Interviewer: The target is a hydrogenase expression/formation protein from Piscirickettsiaceae, possibly one domain of it: MPRSLIKQITSDYGYPVLNSDNYDEFVNNQKVSVIYFGGDPKRYPESNDVIVVLPELEKAFKNQFSVAVVSEDDEQELSKKYGFNMWPALIFLKNGKYIDMMTRIQDWSDYMREIPIILEKEPSYAPSIGISVEVN

The starting design is a 67-residue minibinder: EEEEEELEEREERLLEAIKAIKEIAKKAKSVEEFLELAEEFLKKFKSKAIRILLQAGYEAYKEALEQ

Modelled complex:
Amino acid sequence: MPRSLIKQITSDYGYPVLNSDNYDEFVNNQKVSVIYFGGDPKRYPESNDVIVVLPELEKAFKNQFSVAVVSEDDEQELSKKYGFNMWPALIFLKNGKYIDMMTRIQDWSDYMREIPIILEKEPSYAPSIGISVEVN
Amino acid sequence: EEEEEELEEREERLLEAIKAIKEIAKKAKSVEEFLELAEEFLKKFKSKAIRILLQAGYEAYKEALEQ
């Protein structure tokens, strides 16, 4: 069964499973969310790597974000919101709005360095355009 | 069929690592002993995920002792 480990970890840690029907409601009701997009582990073996590391990230950051897992059935549809092409992906949101992503398996030190930086980011705040503006 | 068996073996290895790390945390009497047990475990497994799980377990163990 191709997603056996993903399903096991999701169930063991009680992560919400997101589909097209409940996605918006979930992310808009969380101050900070980390959304896991796994892909097929037969094609992307790192999907299993990231799902087993995800609870440790949640623990290390002491509930600074809420974790959810995207359902297999709606995964491709929902991924279009973010346009990533490397799987698996962790999508970081604040109040439902995209702030950043981390794709594929990273070293522990990279997670510990990057996640605090990501959590300090804010979505673009420009009501008339509503689009993030590069500040470089 | 062979790809499916390899996937299952990789999954089982990850689950074994998670279990082993919990056992290391229970057995170890010090940070130094934790590192010794983890190092022995890493000699058996060459996986980025398993290395990460051990690093995360080490940090959690160290934090718990400082409480």

How does it sit on the target?

Designer: All structures and binding outcomes here are computed predictions, not experimental measurements. The binder uses its first and third helices. On the first, Leu7, Glu11, Leu14, Leu15 and Ile18 cover a target surface that includes Pro2, Leu5, Asn48 and Val52, while Arg10 forms a salt bridge with target Asp49. On the third, Ile52, Leu53, Gln55 and Ala56 meet a largely hydrophobic patch made of target Val52, Val53, Ile105 and Trp108. Binder Lys48 and Glu63 flank it, pairing with target Asp107 and Lys62 respectively.

Interviewer: Would Gln55→Tyr make the binder hold the target any differently?

Designer: No, predicted binding is essentially the same. Glutamine already lies against target Trp108, and tyrosine does likewise. An aromatic ring brings no evident advantage, so the starting design remains the running best.

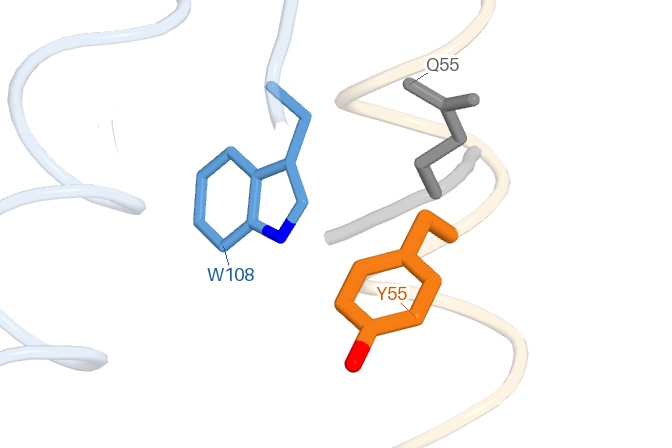
Gln55→Tyr beside target Trp108, with the old side chain in gray, the new one in orange and the target's residues in blue. These views use one predicted model apiece and draw its polar contacts as dashes; the text goes by what most predictions agree on, which may be fewer bonds.

Interviewer: Does the Ile52→Val variant outperform the running best?

Designer: Yes, it is predicted to bind better. Isoleucine touches target Val53, Ile105 and Trp108. Valine, one carbon smaller, keeps Val53 and Trp108 and meets Asp107 in place of Ile105, while binder Leu7 loses target Lys42. The smaller hydrophobic group may let the third helix settle more comfortably. This variant becomes the running best.

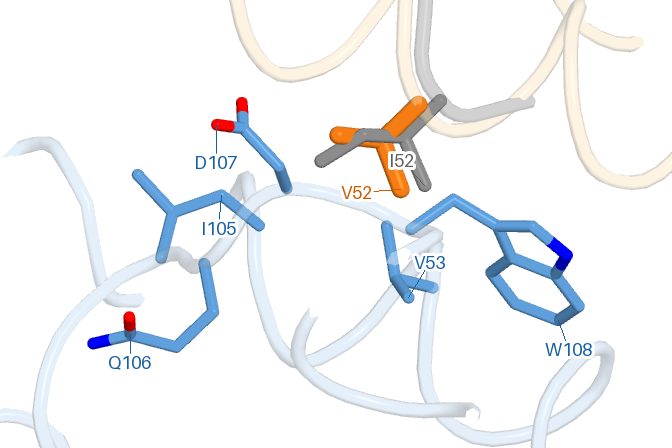
Ile52→Val among target Val53, Ile105, Asp107 and Trp108.

Interviewer: Should Ala49→Asn go into affinity maturation?

Designer: No, it is predicted to undermine binding badly. Alanine, on the third helix, rests against target Asp49, and asparagine adds a hydrogen bond to it. Binder Val52 and Glu59 also gain contacts, but neighbouring Lys48 loses target Ile105 and its salt bridge to Asp107. The larger side chain may disturb how the helix sits.

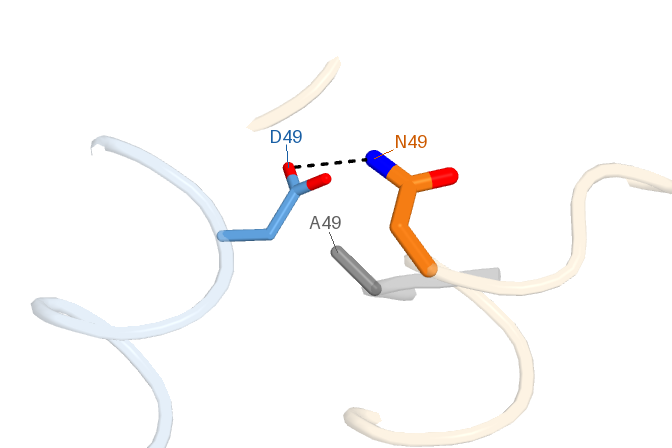
Ala49→Asn beside target Asp49.

Interviewer: Suppose the binder takes Val52→Glu. What happens to binding?

Designer: Predicted binding falls sharply. Valine nestles against target Val53, Asp107 and Trp108, whereas the glutamate variant has no reliable placement on the target. A negative charge is plausibly costly between hydrophobic groups and an aspartate.

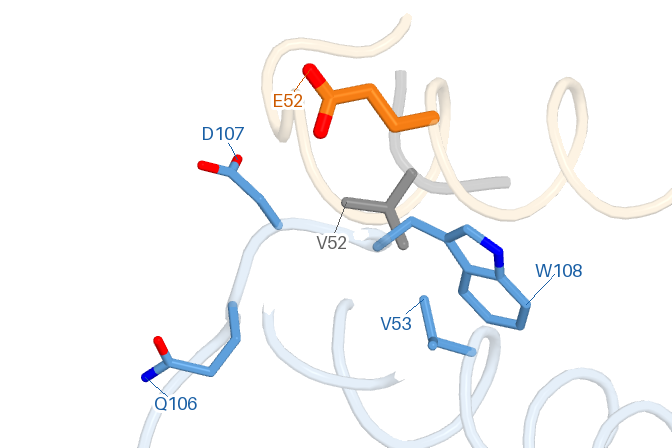
Val52→Glu laid onto the earlier design's pose, with target Val53, Asp107 and Trp108.

Interviewer: Does Leu53→Ile reduce the binder's affinity?

Designer: No, predicted affinity holds steady. Both isomers reach from the third helix to target Val52 and Val53. Some first-helix contacts shift, including loss of the salt bridge from binder Arg10 to target Asp49, with little net effect. Leucine stays.

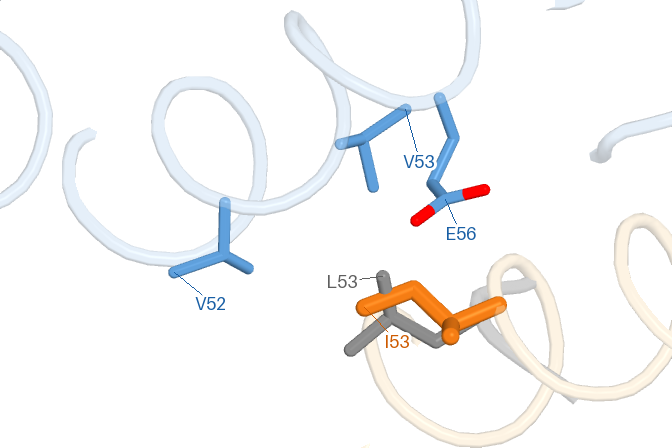
Leu53→Ile near target Val52, Val53 and Glu56.

Interviewer: Does the Ala49→Arg variant retain less affinity than the running best?

Designer: Yes, far less is predicted. Since alanine touches target Asp49, arginine might look like a ready salt-bridge partner, but no dependable bound arrangement emerges. Together with the asparagine result, this suggests that space here matters more than complementary charge.

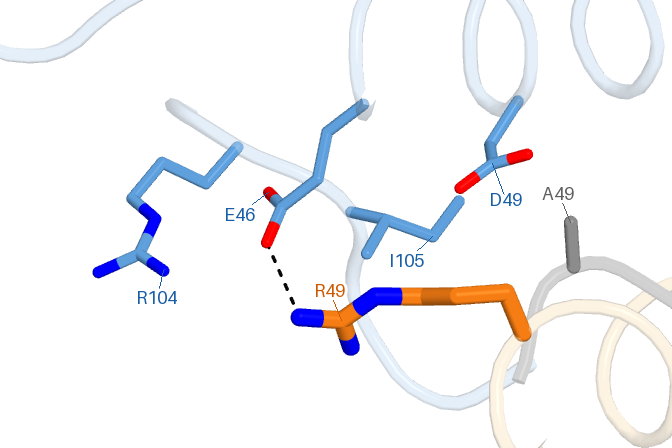
Ala49→Arg with target Glu46, Asp49, Arg104 and Ile105.

Interviewer: Would Ile21→Gln change how strongly the design binds?

Designer: Yes, it is expected to bind more strongly. Isoleucine at this first-helix position has no consistent target contact, while glutamine's amide forms a hydrogen bond with target Glu56. That link probably explains the gain, which comes despite loss of the salt bridge between binder Lys48 and target Asp107. Gln21 joins Val52 in the running best.

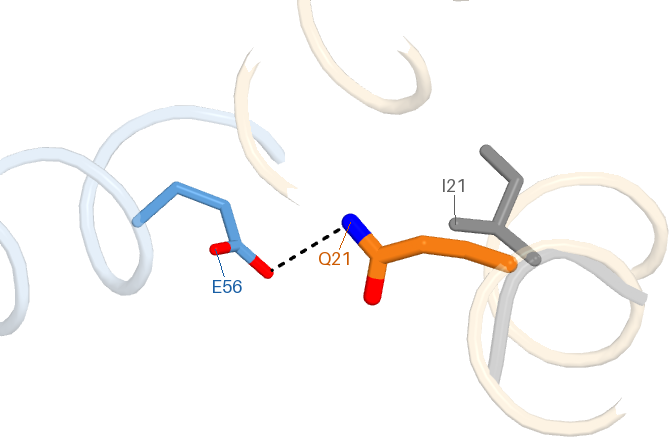
Ile21→Gln beside target Glu56.

Interviewer: Does the Leu14→Lys variant outperform that design?

Designer: No, its predicted binding is far poorer. Leucine extends from the first helix onto target Leu5, Asn48 and Val52. With lysine, the binder's position becomes uncertain. Target Asp49 is nearby, but that apparently cannot compensate for putting a charge into a mostly hydrophobic contact.

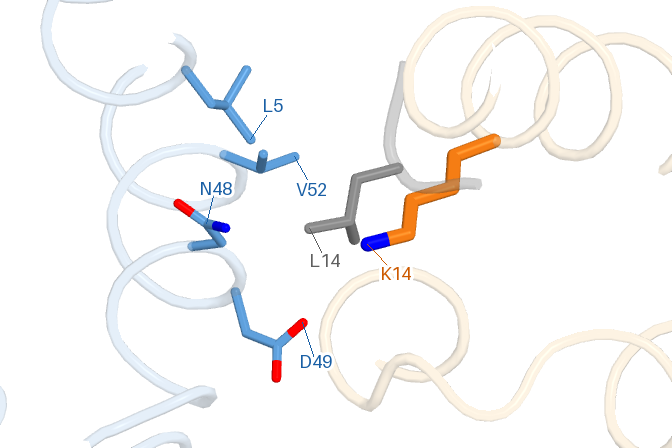
Leu14→Lys among target Leu5, Asn48, Asp49 and Val52.

Interviewer: With Gln21 in the binder, should Ala49→Asn be taken forward?

Designer: No, it again weakens predicted binding greatly. Asparagine keeps alanine's contact with target Asp49 and adds the hydrogen bond, and binder Glu11 and Lys48 gain hydrogen bonds too. However, binder Leu14 and Leu15 come off target Leu5, and Gln21 loses target Glu56. The extra polar bonds seem a poor trade for the original fit.

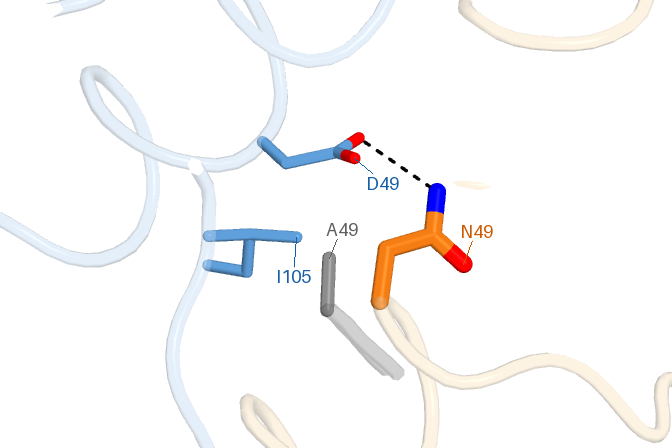
Ala49→Asn near target Asp49 and Ile105.

Interviewer: What happens if Val52→Met is introduced into the binder?

Designer: Computed binding drops steeply. Methionine keeps valine's partners and also reaches target Ile105, Gln106 and Tyr111, and binder Lys48 regains its salt bridge. Yet binder Leu53 loses target Val53. The longer side chain may prop the helix away from the patch, so touching more residues need not mean fitting better.

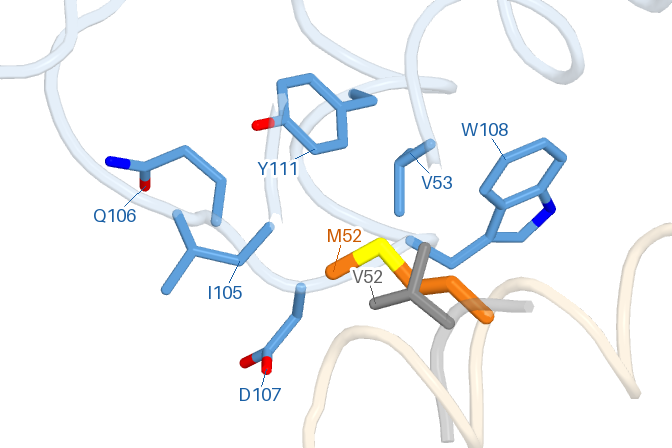
Val52→Met among target Val53, Ile105, Gln106, Asp107, Trp108 and Tyr111.

Interviewer: Does Glu11→Phe reduce affinity?

Designer: Yes, predicted affinity decreases greatly. Both side chains touch target Leu5, so the ring finds no new partner. Along the same helix, binder Leu15 loses target Leu5, and Arg10 loses a hydrogen bond to the backbone of target Pro45. I infer that the bulky ring displaces its neighbours.

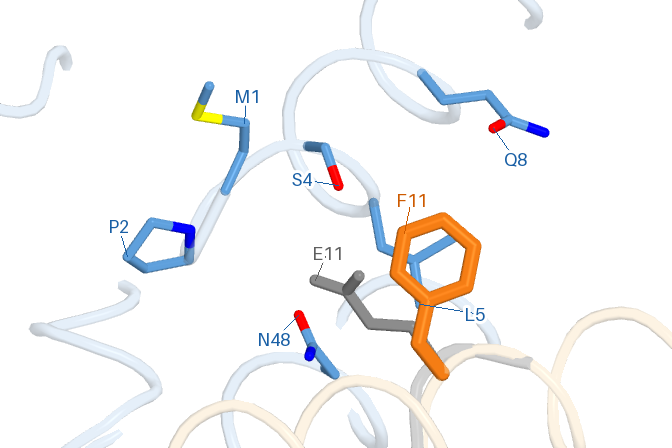
Glu11→Phe near target Pro2, Leu5, Gln8 and Asn48.

Interviewer: Does Gln55→Tyr, made on the current running best, leave less affinity?

Designer: No, modelled affinity is about the same. Either residue leans on target Trp108. Elsewhere, gains such as binder Ala49 meeting target Ile105 come with binder Leu14 losing target Leu5. Gln55 stays.

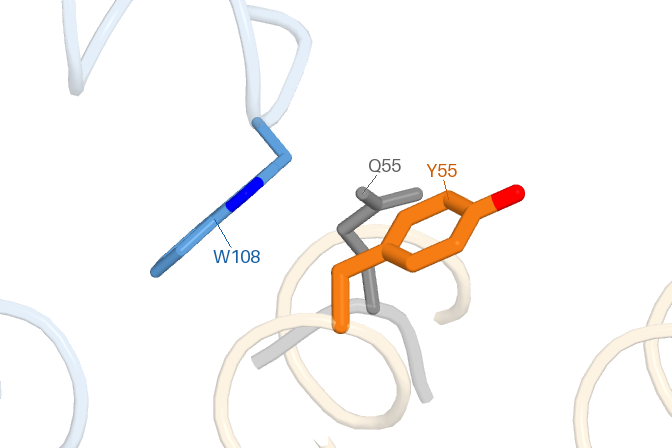
Gln55→Tyr beside target Trp108.

Interviewer: Would the reverse replacement in the binder, Val52→Ile, make any difference now?

Designer: Yes, it is predicted to bind more weakly. Isoleucine keeps target Val53 and Trp108 and exchanges Asp107 for Tyr111. As with methionine, binder Leu53 loses target Val53. Even one extra carbon seems unwelcome, in agreement with the earlier comparison, so valine stays.

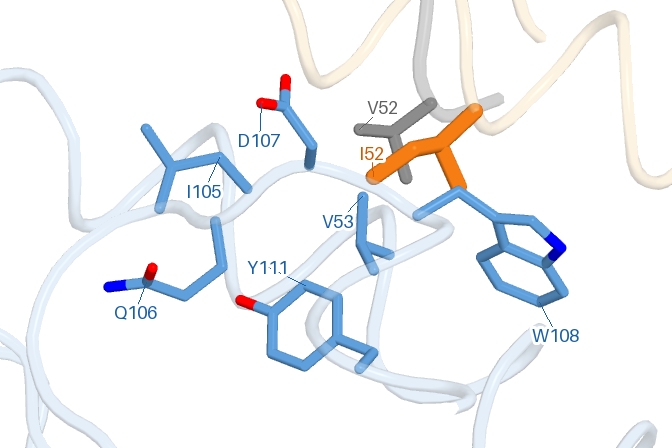
Val52→Ile among target Val53, Asp107, Trp108 and Tyr111.

Interviewer: Does the Lys48→Thr variant outperform the running best?

Designer: No, they are predicted to perform alike. In the running best, this third-helix lysine lies along target Ile105, Gln106 and Asp107 without a salt bridge. Threonine keeps Ile105 and Asp107, suggesting that lysine's length and charge add little.

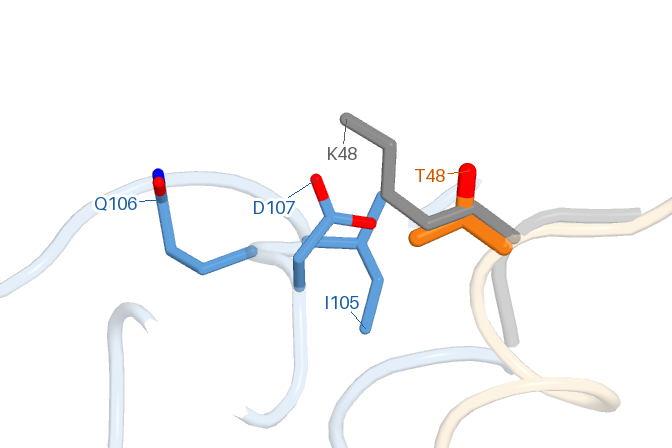
Lys48→Thr beside target Ile105, Gln106 and Asp107.

Interviewer: Should Lys48→Val go into affinity maturation?

Designer: It is optional, as predicted binding is about unchanged. Of lysine's partners, valine keeps only target Ile105. Charged, polar and nonpolar side chains thus all seem acceptable here, and the running best keeps lysine.

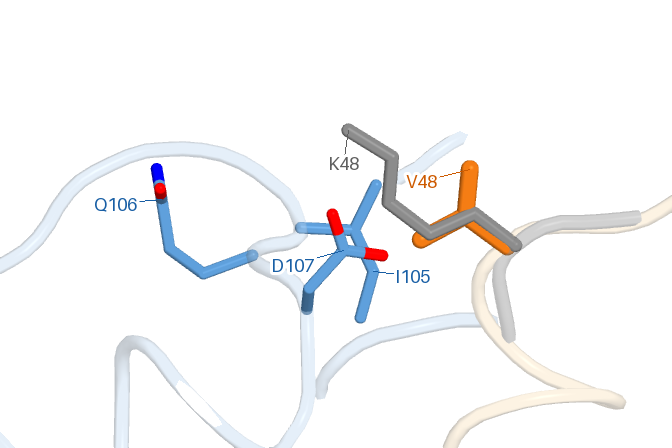
Lys48→Val beside target Ile105, Gln106 and Asp107.

Interviewer: Suppose the binder takes Leu53→Val. What happens to binding?

Designer: It decreases greatly in the prediction. Leucine sits against target Val52 and Val53, while the shorter valine only grazes target Val52. Binder Glu11 gains a hydrogen bond to target Asn48, apparently too little to compensate. Since isoleucine is tolerated, lost reach is a likelier cause than branching near the backbone.

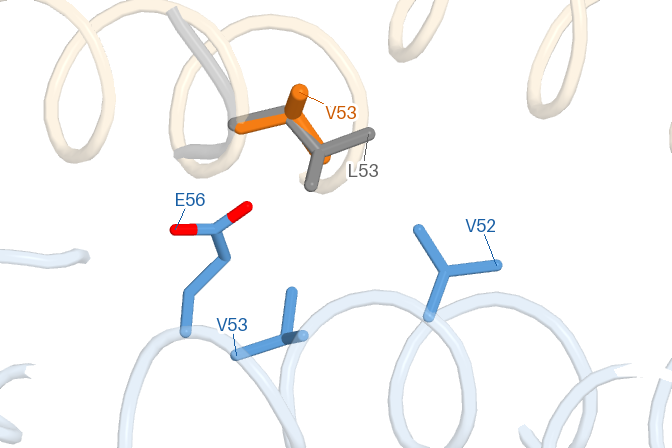
Leu53→Val near target Val52, Val53 and Glu56.

Interviewer: Does Glu59→Gln reduce affinity?

Designer: No, predicted affinity increases. Glutamate on the third helix only brushes target Trp108, whereas glutamine rests against it and forms a hydrogen bond. The two are similar in size, so the neutral amide is probably easier to accommodate beside the indole ring than a charged carboxylate. This replacement is kept.

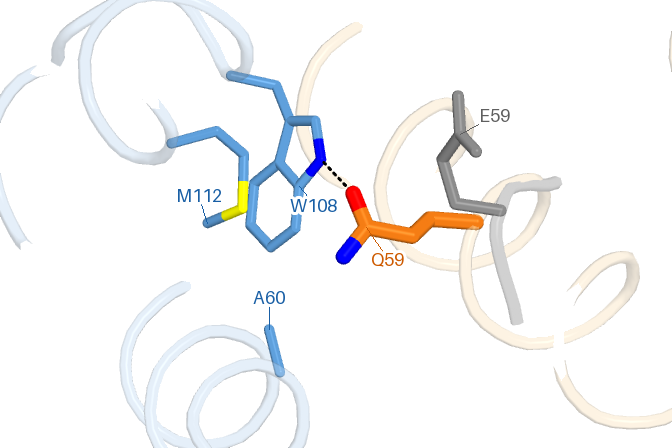
Glu59→Gln near target Ala60, Trp108 and Met112.

Interviewer: Which design is best overall?

Designer: The one combining Ile21→Gln, Ile52→Val and Glu59→Gln. It is predicted to bind far better than the starting design, and its interface is modelled with confidence.

Its sequence is: EEEEEELEEREERLLEAIKAQKEIAKKAKSVEEFLELAEEFLKKFKSKAIRVLLQAGYQAYKEALEQ

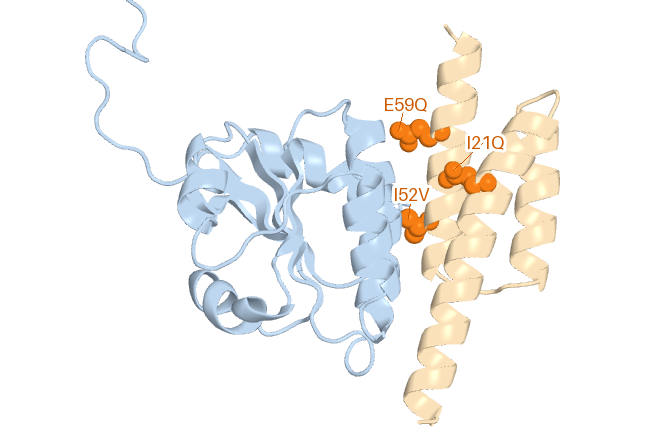
The whole final complex, with the target in pale blue, the binder in pale orange and the side chains that differ from the start as orange spheres.

Interviewer: What does this target want from a binder?

Designer: The predictions favor a closely fitted hydrophobic centre. Binder position 14 suits leucine, covering target Leu5 and Val52. Position 52 suits compact valine against target Val53 and Trp108, while position 53 needs the reach of leucine or isoleucine. Position 49 does best as a small alanine against target Asp49.

Around that centre, they favor neutral hydrogen-bonding side chains, with binder Gln21 facing target Glu56 and Gln59 facing target Trp108. There is more freedom at binder position 48, which accepts lysine, threonine or valine, and at 55, which accepts glutamine or tyrosine.

On the binder, the predictions argue against lysine at 14, glutamate or extra bulk at 52, asparagine or arginine at 49, phenylalanine at 11 and a shorter side chain at 53. New contacts appear most useful when they leave the hydrophobic centre seated.